# Side-chain swaps in a minibinder for an ArsR family regulator

The target is an ArsR family transcriptional regulator from Desulfovibrionaceae, possibly a single domain of it. Its site combines exposed strand edges with nonpolar and charged side chains from strands, helices and loops.

Target sequence: MPPASKFDAMKLRTMITEGKTAQQIIDAFEIDKVTLKAHLLKLMQMDEKFYKIEGMGDRAVSGNAKFGTTGLRLSPTLMSNYGFSQGDEFKVSCLEEGKIVLEKKSS

Starting minibinder, 74 residues: SKITATAEIFEDGELEIPGFRADDDNADIEITDHELGSLDPNTLVILLTLRITDENGNARDIKVLVVLENTDDG

This is the structural model for those sequences.
Amino acid sequence: MPPASKFDAMKLRTMITEGKTAQQIIDAFEIDKVTLKAHLLKLMQMDEKFYKIEGMGDRAVSGNAKFGTTGLRLSPTLMSNYGFSQGDEFKVSCLEEGKIVLEKKSS
Amino acid sequence: SKITATAEIFEDGELEIPGFRADDDNADIEITDHELGSLDPNTLVILLTLRITDENGNARDIKVLVVLENTDDG
């Protein structure tokens, strides 16, 4: 199957605004869910706003975040919902202006 | 200016993303707003608004997308 994916911010934004599901977008772009995730992150970075698509398997955000003078703090409940725990190591990537990625390292 | 950050997980499991820094010396960075959301079961996304103030008191706001990704599948 030939790869045909290319990022199209306008088309993606329009389909999200129309309420299309992840599968409908995948079908329209002839991409997969991993590629859609990458495109959605890029769109959110470009537009500086949050977008949500049904069918991504997202979780309700439960737990607390606090804004403090030294930074943002995320509660243990919120962290455990995503499988993070004390002792986890992170790979920090600051390769693009406006995006910082913290990846939990596999052991 | 390039923005960097660090992250710490406390003994109780709380994650802290402490103060962000510009790679320009003498710039102050303040978090002025944030928004949390789930992207998928393994990804928490945080949209931060940062205010960067230089030594002369000139301030500007930028938004930074912080993506916490759990890629450990065993």

Every structure here, and every gain, loss or tie in binding, is computed rather than measured. Each mutant applies swaps to the working design, the best binder so far.

## 1. I9M and I46V

The model says I9M and I46V together strengthen the interface. Binder Met9 keeps isoleucine's contacts with target Ser85, Gln86 and Phe90, while the shorter binder Val46 leaves target Leu74 and only grazes Leu72. Binder Ser38 gains packing against target Tyr82. These contacts do not clearly explain the gain. Both swaps enter the working design.

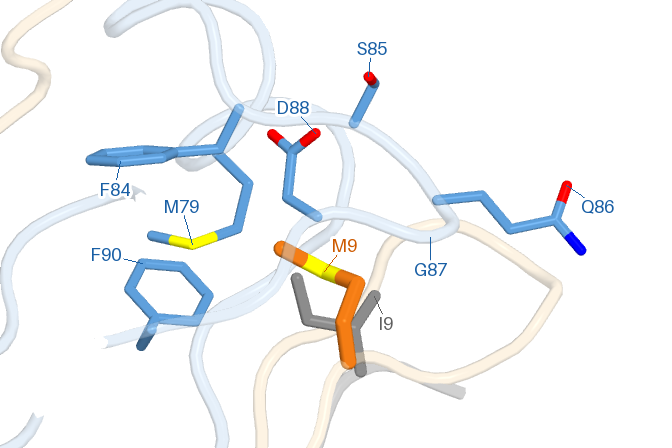
I9M near target Ser85, Gln86 and Phe90, with the old side chain gray, the new one orange and target residues blue. In every panel, a dashed line is a polar contact in that particular model; the text follows the consensus of the predictions, so the two can differ.

## 2. D33Y, L36D and T71Y

With D33Y, L36D and T71Y in place, predicted binding falls sharply, and no reliable pose emerges. Binder Leu36 had rested against target Val61 and Ala65, so a charge on that nonpolar patch is a plausible cause. The bulky tyrosines, replacing residues near target Phe67 and Glu103, could also contribute. The mutant is dropped.

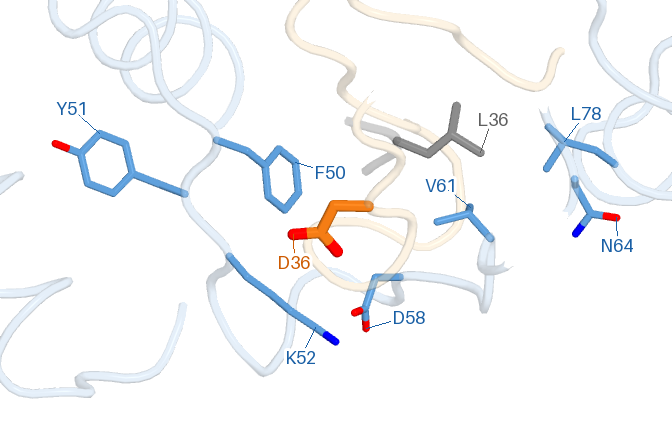
L36D laid onto the working design's pose, near target Val61, Asn64 and Leu78.

## 3. I17Q

Here I17Q greatly lowers predicted binding. Ile17, in the binder's second strand, touched target Leu72 and Leu102 and shared a backbone hydrogen bond with Leu72. Glutamine holds no lasting contact, which suggests that the strand pairing depends on nonpolar packing beside it. Isoleucine stays.

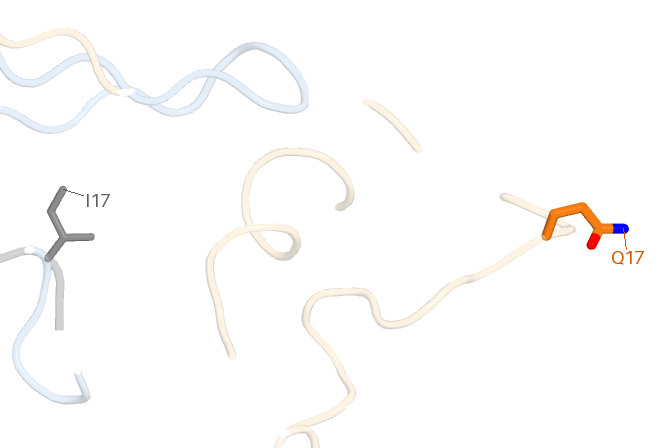
I17Q, with the earlier binder laid onto the mutant's pose.

## 4. L15A

The model says L15A weakens the interface. Binder Ala15 keeps the backbone hydrogen bond to target Leu74 and the packing with Leu74 and Met79, but no longer reaches Phe90. A methyl group probably underfills this hydrophobic pocket, so leucine is retained.

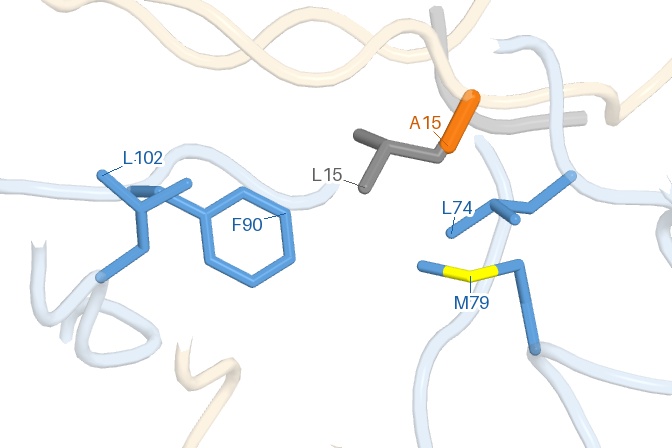
L15A among target Leu74, Met79, Phe90 and Leu102.

## 5. I31V, L68V and N70V

With I31V, L68V and N70V in place, predicted binding falls. Binder Val31 loses target Gly71 and Leu72, and binder Val68 loses target Leu74. At binder position 70, valine cannot make asparagine's hydrogen bond to the backbone of target Tyr82. Any of these losses could matter, and none of the swaps is kept.

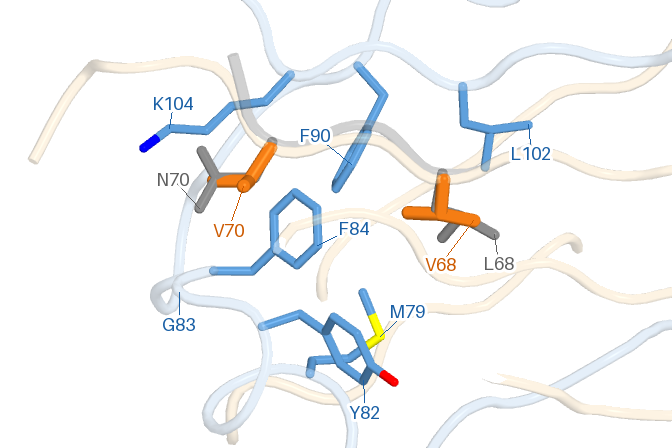
L68V and N70V near target Tyr82, Phe84 and Leu102.

## 6. V64Q

Here V64Q lowers predicted binding steeply, leaving the binder's placement uncertain. Val64, in the binder's fifth strand, lay against target Ile100. Valine is compact, nonpolar and well suited to strands, whereas a longer, polar glutamine probably fits this spot poorly. The working design keeps valine.

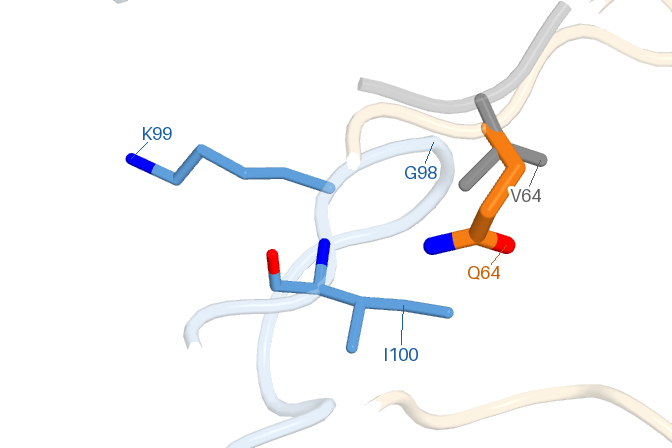
V64Q laid onto the working design's pose, beside target Gly98, Lys99 and Ile100.

## 7. P18T

The model says P18T strengthens the interface. Binder Pro18 only brushed target Thr70 and Gly71, whereas threonine donates a hydrogen bond to the Thr70 backbone. Removing proline, which lacks a backbone NH, may also make the binder's second strand more regular. The swap is carried forward.

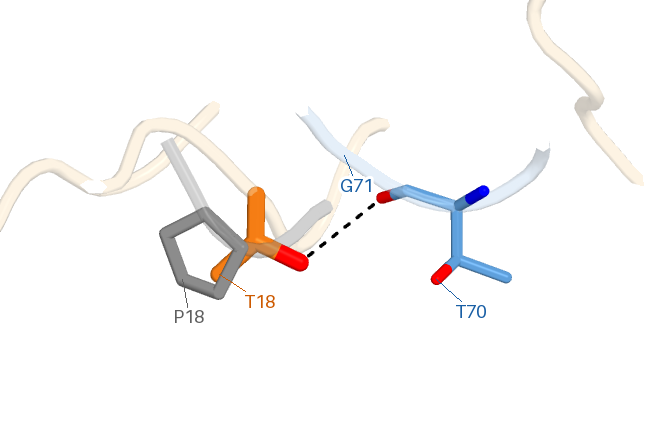
P18T beside target Thr70 and Gly71.

## 8. A7E, D40G and L47G

With A7E, D40G and L47G in place, predicted binding stays about level. Binder Gly40 trades a salt bridge with target Lys37 for a backbone hydrogen bond to Asp58. Binder Gly47 gives up target Glu48 and Lys49, while binder Glu7 adds contact with target Phe90. Gains and losses may cancel, and the working design is unchanged.

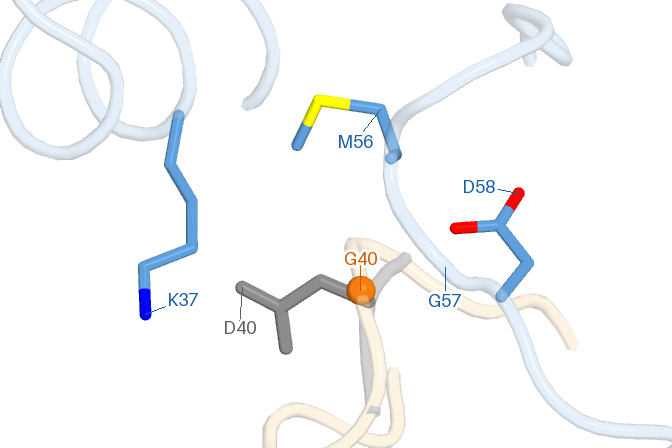
D40G near target Lys37, Gly57 and Asp58.

## 9. L44E

Here L44E lowers predicted binding. Leu44, in the binder's fourth strand, sat against target Leu78 and Tyr82, and glutamate keeps only Tyr82. The likely costs are lost packing and a carboxylate partly shielded from water by this nonpolar helix face. Leucine remains.

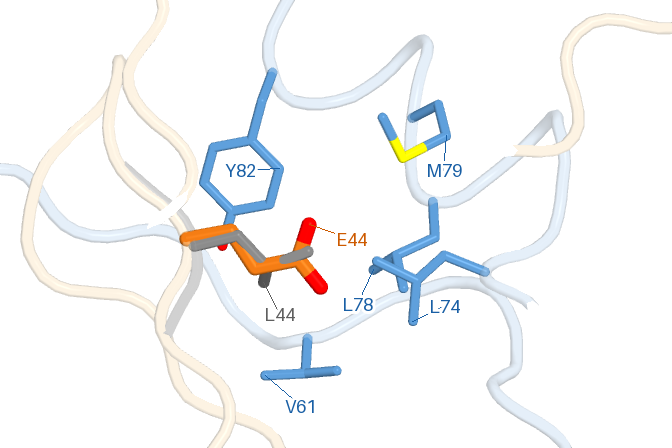
L44E near target Leu74, Leu78 and Tyr82.

## 10. A5L, D40Y and L65N

The model says A5L, D40Y and L65N greatly weaken the interface. Binder Asn65 bonds to the backbone of target Met44, but the strand pairing with target Gly98 and Ile100 disappears. Binder Tyr40 forfeits the salt bridge to target Lys37. Binder Leu5 settles against target Val92 and Ile100, while the binder's first two residues lose contacts. The blame cannot be divided, and all three swaps are discarded.

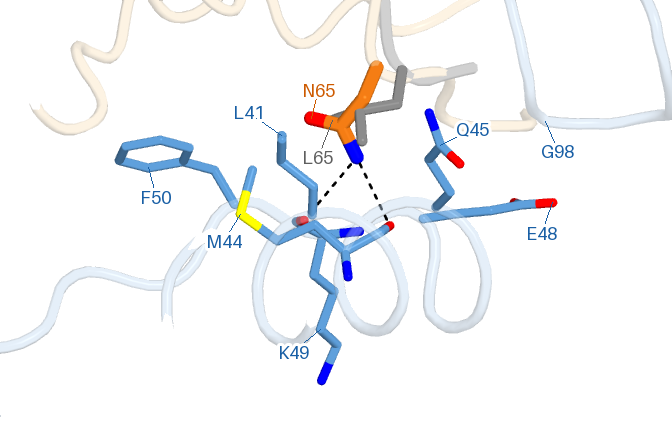
L65N near target Met44, Gln45 and Gly98.

## 11. D12I, L36D and V67D

With D12I, L36D and V67D in place, predicted binding plunges, and the model finds no dependable pose. Binder Asp12 hardly met the target, but binder Leu36 touched target Val61, and binder Val67 nestled among target Leu41, Lys99 and Val101. Charging those two largely nonpolar sites is the likelier cause. Nothing is carried forward.

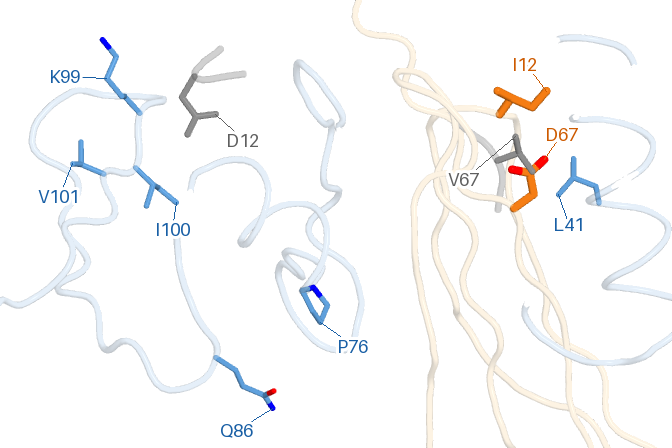
V67D and D12I, with target Leu41, Pro76, Lys99 and Val101.

## 12. S1T and F20Y

Here S1T and F20Y lower predicted binding. Binder Thr1 preserves the backbone hydrogen bond to target Glu97. The ring at binder position 20, however, leaves target Leu72 and Ile100 for Thr70, perhaps because the added hydroxyl suits nonpolar surroundings poorly. Neither swap is kept.

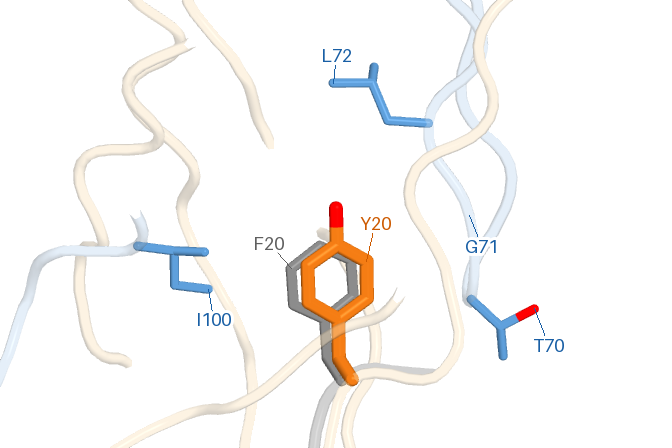
F20Y near target Thr70, Leu72 and Ile100.

## 13. E16D, V67E and N70D

The model says E16D, V67E and N70D severely weaken the interface, with no trustworthy pose. Binder position 67 again takes a charge where valine met target Leu41 and Val101, a likely penalty. The other swaps could disturb a salt bridge to target Arg73 and hydrogen bonds to the target backbone at Tyr82 and Gly83. The mutant is set aside.

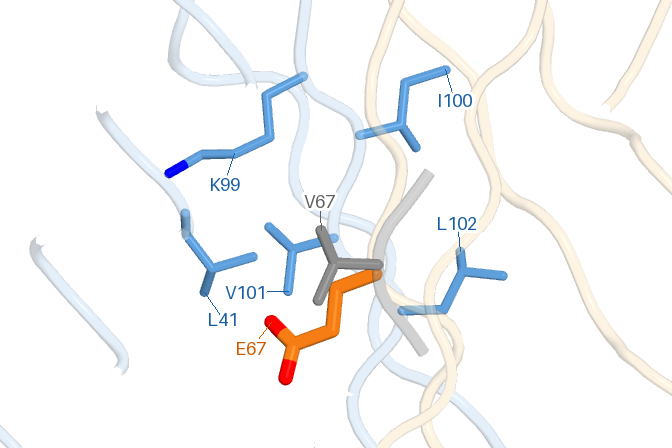
V67E laid onto the working design's pose, near target Leu41, Lys99 and Val101.

## 14. H34A, L68I and E69I

With H34A, L68I and E69I in place, predicted binding rises. Binder Glu69 sat close to the like charge of target Glu103. Isoleucine packs against that residue and keeps the backbone bonds to target Leu102 and Lys104, so relief of repulsion may contribute. Binder Ala34 still touches target Phe67, and binder Ile68 exchanges target Met79 for Phe84. All three join the working design.

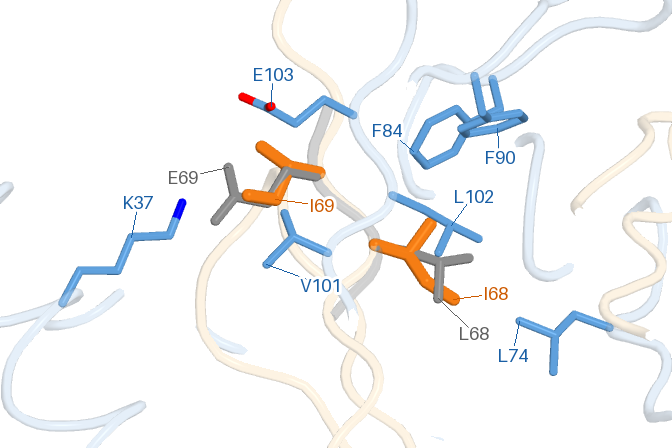
E69I and L68I near target Phe84, Leu102 and Glu103.

## 15. E14D, L39D and V66L

Here E14D, L39D and V66L sharply lower predicted binding. Binder Asp14 retains the salt bridge to target Arg73, and binder Leu66 gains packing with target Ile100 and Leu102. Suspicion therefore falls on binder Asp39, which loses target Lys37 and Leu40 and puts a charge beside Leu41. The working design stands.

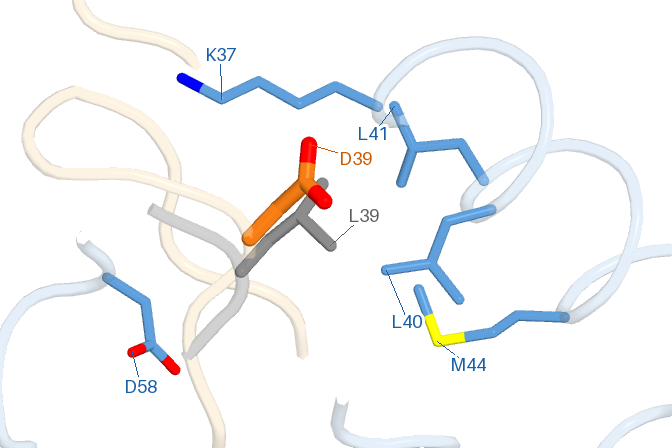
L39D near target Lys37, Leu40 and Leu41.

## 16. A5S, A7V and V67L

The model says A5S, A7V and V67L leave the interface about as strong as before. Binder Leu67 keeps its strand pairing and reaches target Val101, suggesting room for another nonpolar side chain. Binder Val7 adds target Phe90 and binder Ser5 makes little contact, while hydrogen bonds to target Lys37 and Arg59 vanish elsewhere. The swaps are not adopted.

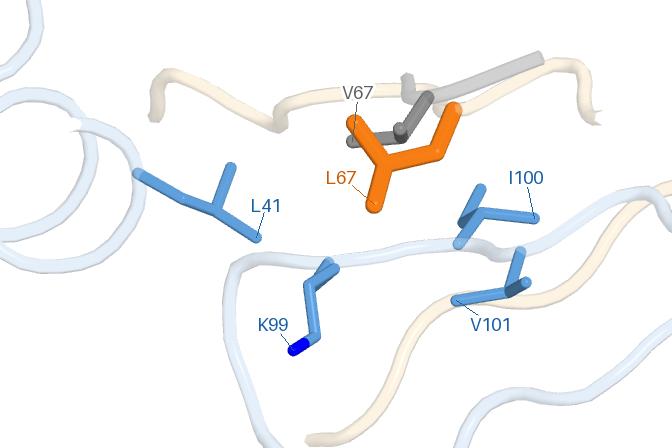
V67L among target Leu41, Lys99 and Val101.

## 17. A5Y, L65D and D72W

With A5Y, L65D and D72W in place, predicted binding falls steeply. Binder Asp65 keeps its backbone bonds but loses nonpolar packing with target Met44 and Phe50, and binder Trp72 gives up the salt bridge to target Lys104. A bulky residue at binder position 5 again gains packing while the binder's first two residues lose contacts. Each swap may contribute, and none is kept.

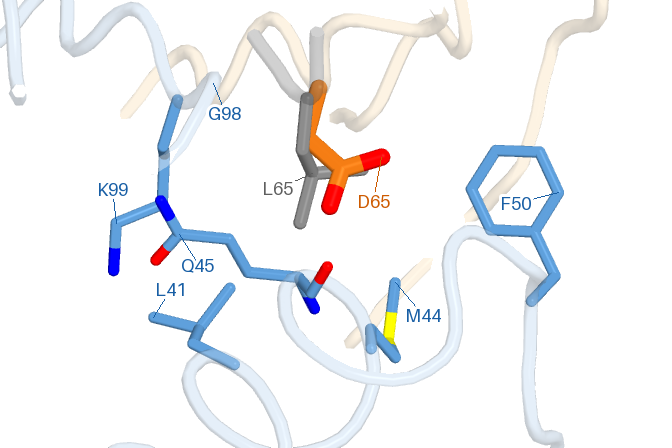
L65D near target Met44, Phe50 and Gly98.

## 18. F10R, I31L and L47M

Here F10R, I31L and L47M raise predicted binding. Binder Leu31 adds target Leu72 to its partners, possibly filling that nonpolar patch better, and binder Met47 keeps leucine's contacts. Binder Arg10 lies near the like charge of target Arg73, so the contacts explain the gain only partly. All three swaps are kept.

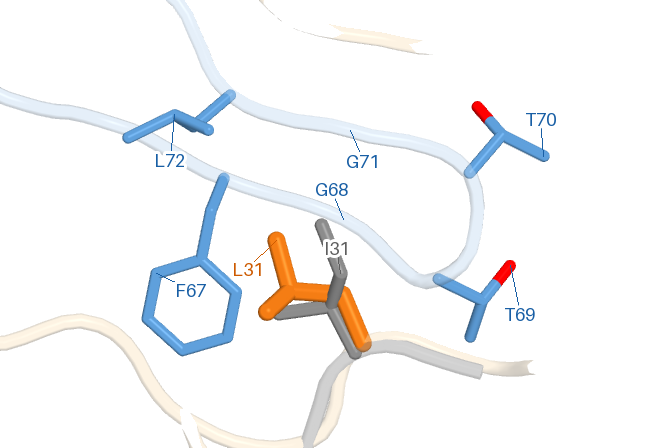
I31L near target Phe67, Thr69, Gly71 and Leu72.

## What this target wants

Mutant 18 is the best design overall and is predicted to bind far better than the start. It carries I9M, F10R, P18T, I31L, H34A, I46V, L47M, L68I and E69I.

Final sequence: SKITATAEMREDGELEITGFRADDDNADIELTDAELGSLDPNTLVVMLTLRITDENGNARDIKVLVVIINTDDG

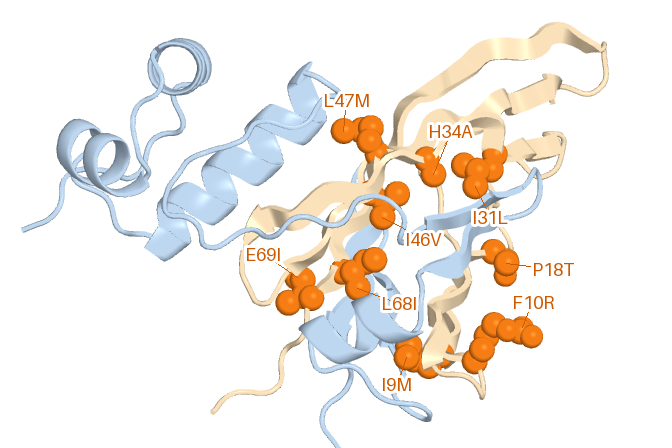
The final complex, with the target pale blue, the binder pale orange and side chains that differ from the start as orange spheres.

The predictions favor a binder that pairs its second strand with target Leu72 and Leu74, and its fifth with the target stretch from Gly98 to Lys104. Single swaps support nonpolar side chains at binder Leu15, Ile17, Leu44 and Val64, and threonine over proline at position 18.

Less directly, the combined swaps favor aliphatic residues at binder positions 31, 36, 39, 65, 67, 68 and 69, and phenylalanine at 20. In the final model, binder Glu14, Glu16, Asp40 and Asp72 supply salt bridges, though the one at 40 appears replaceable.

The main things to avoid are charged or polar groups at the nonpolar contacts and trimming binder Leu15 to alanine. Valine at binder positions 31 and 68 and bulk at position 5 also deserve caution, although they appear only alongside other swaps.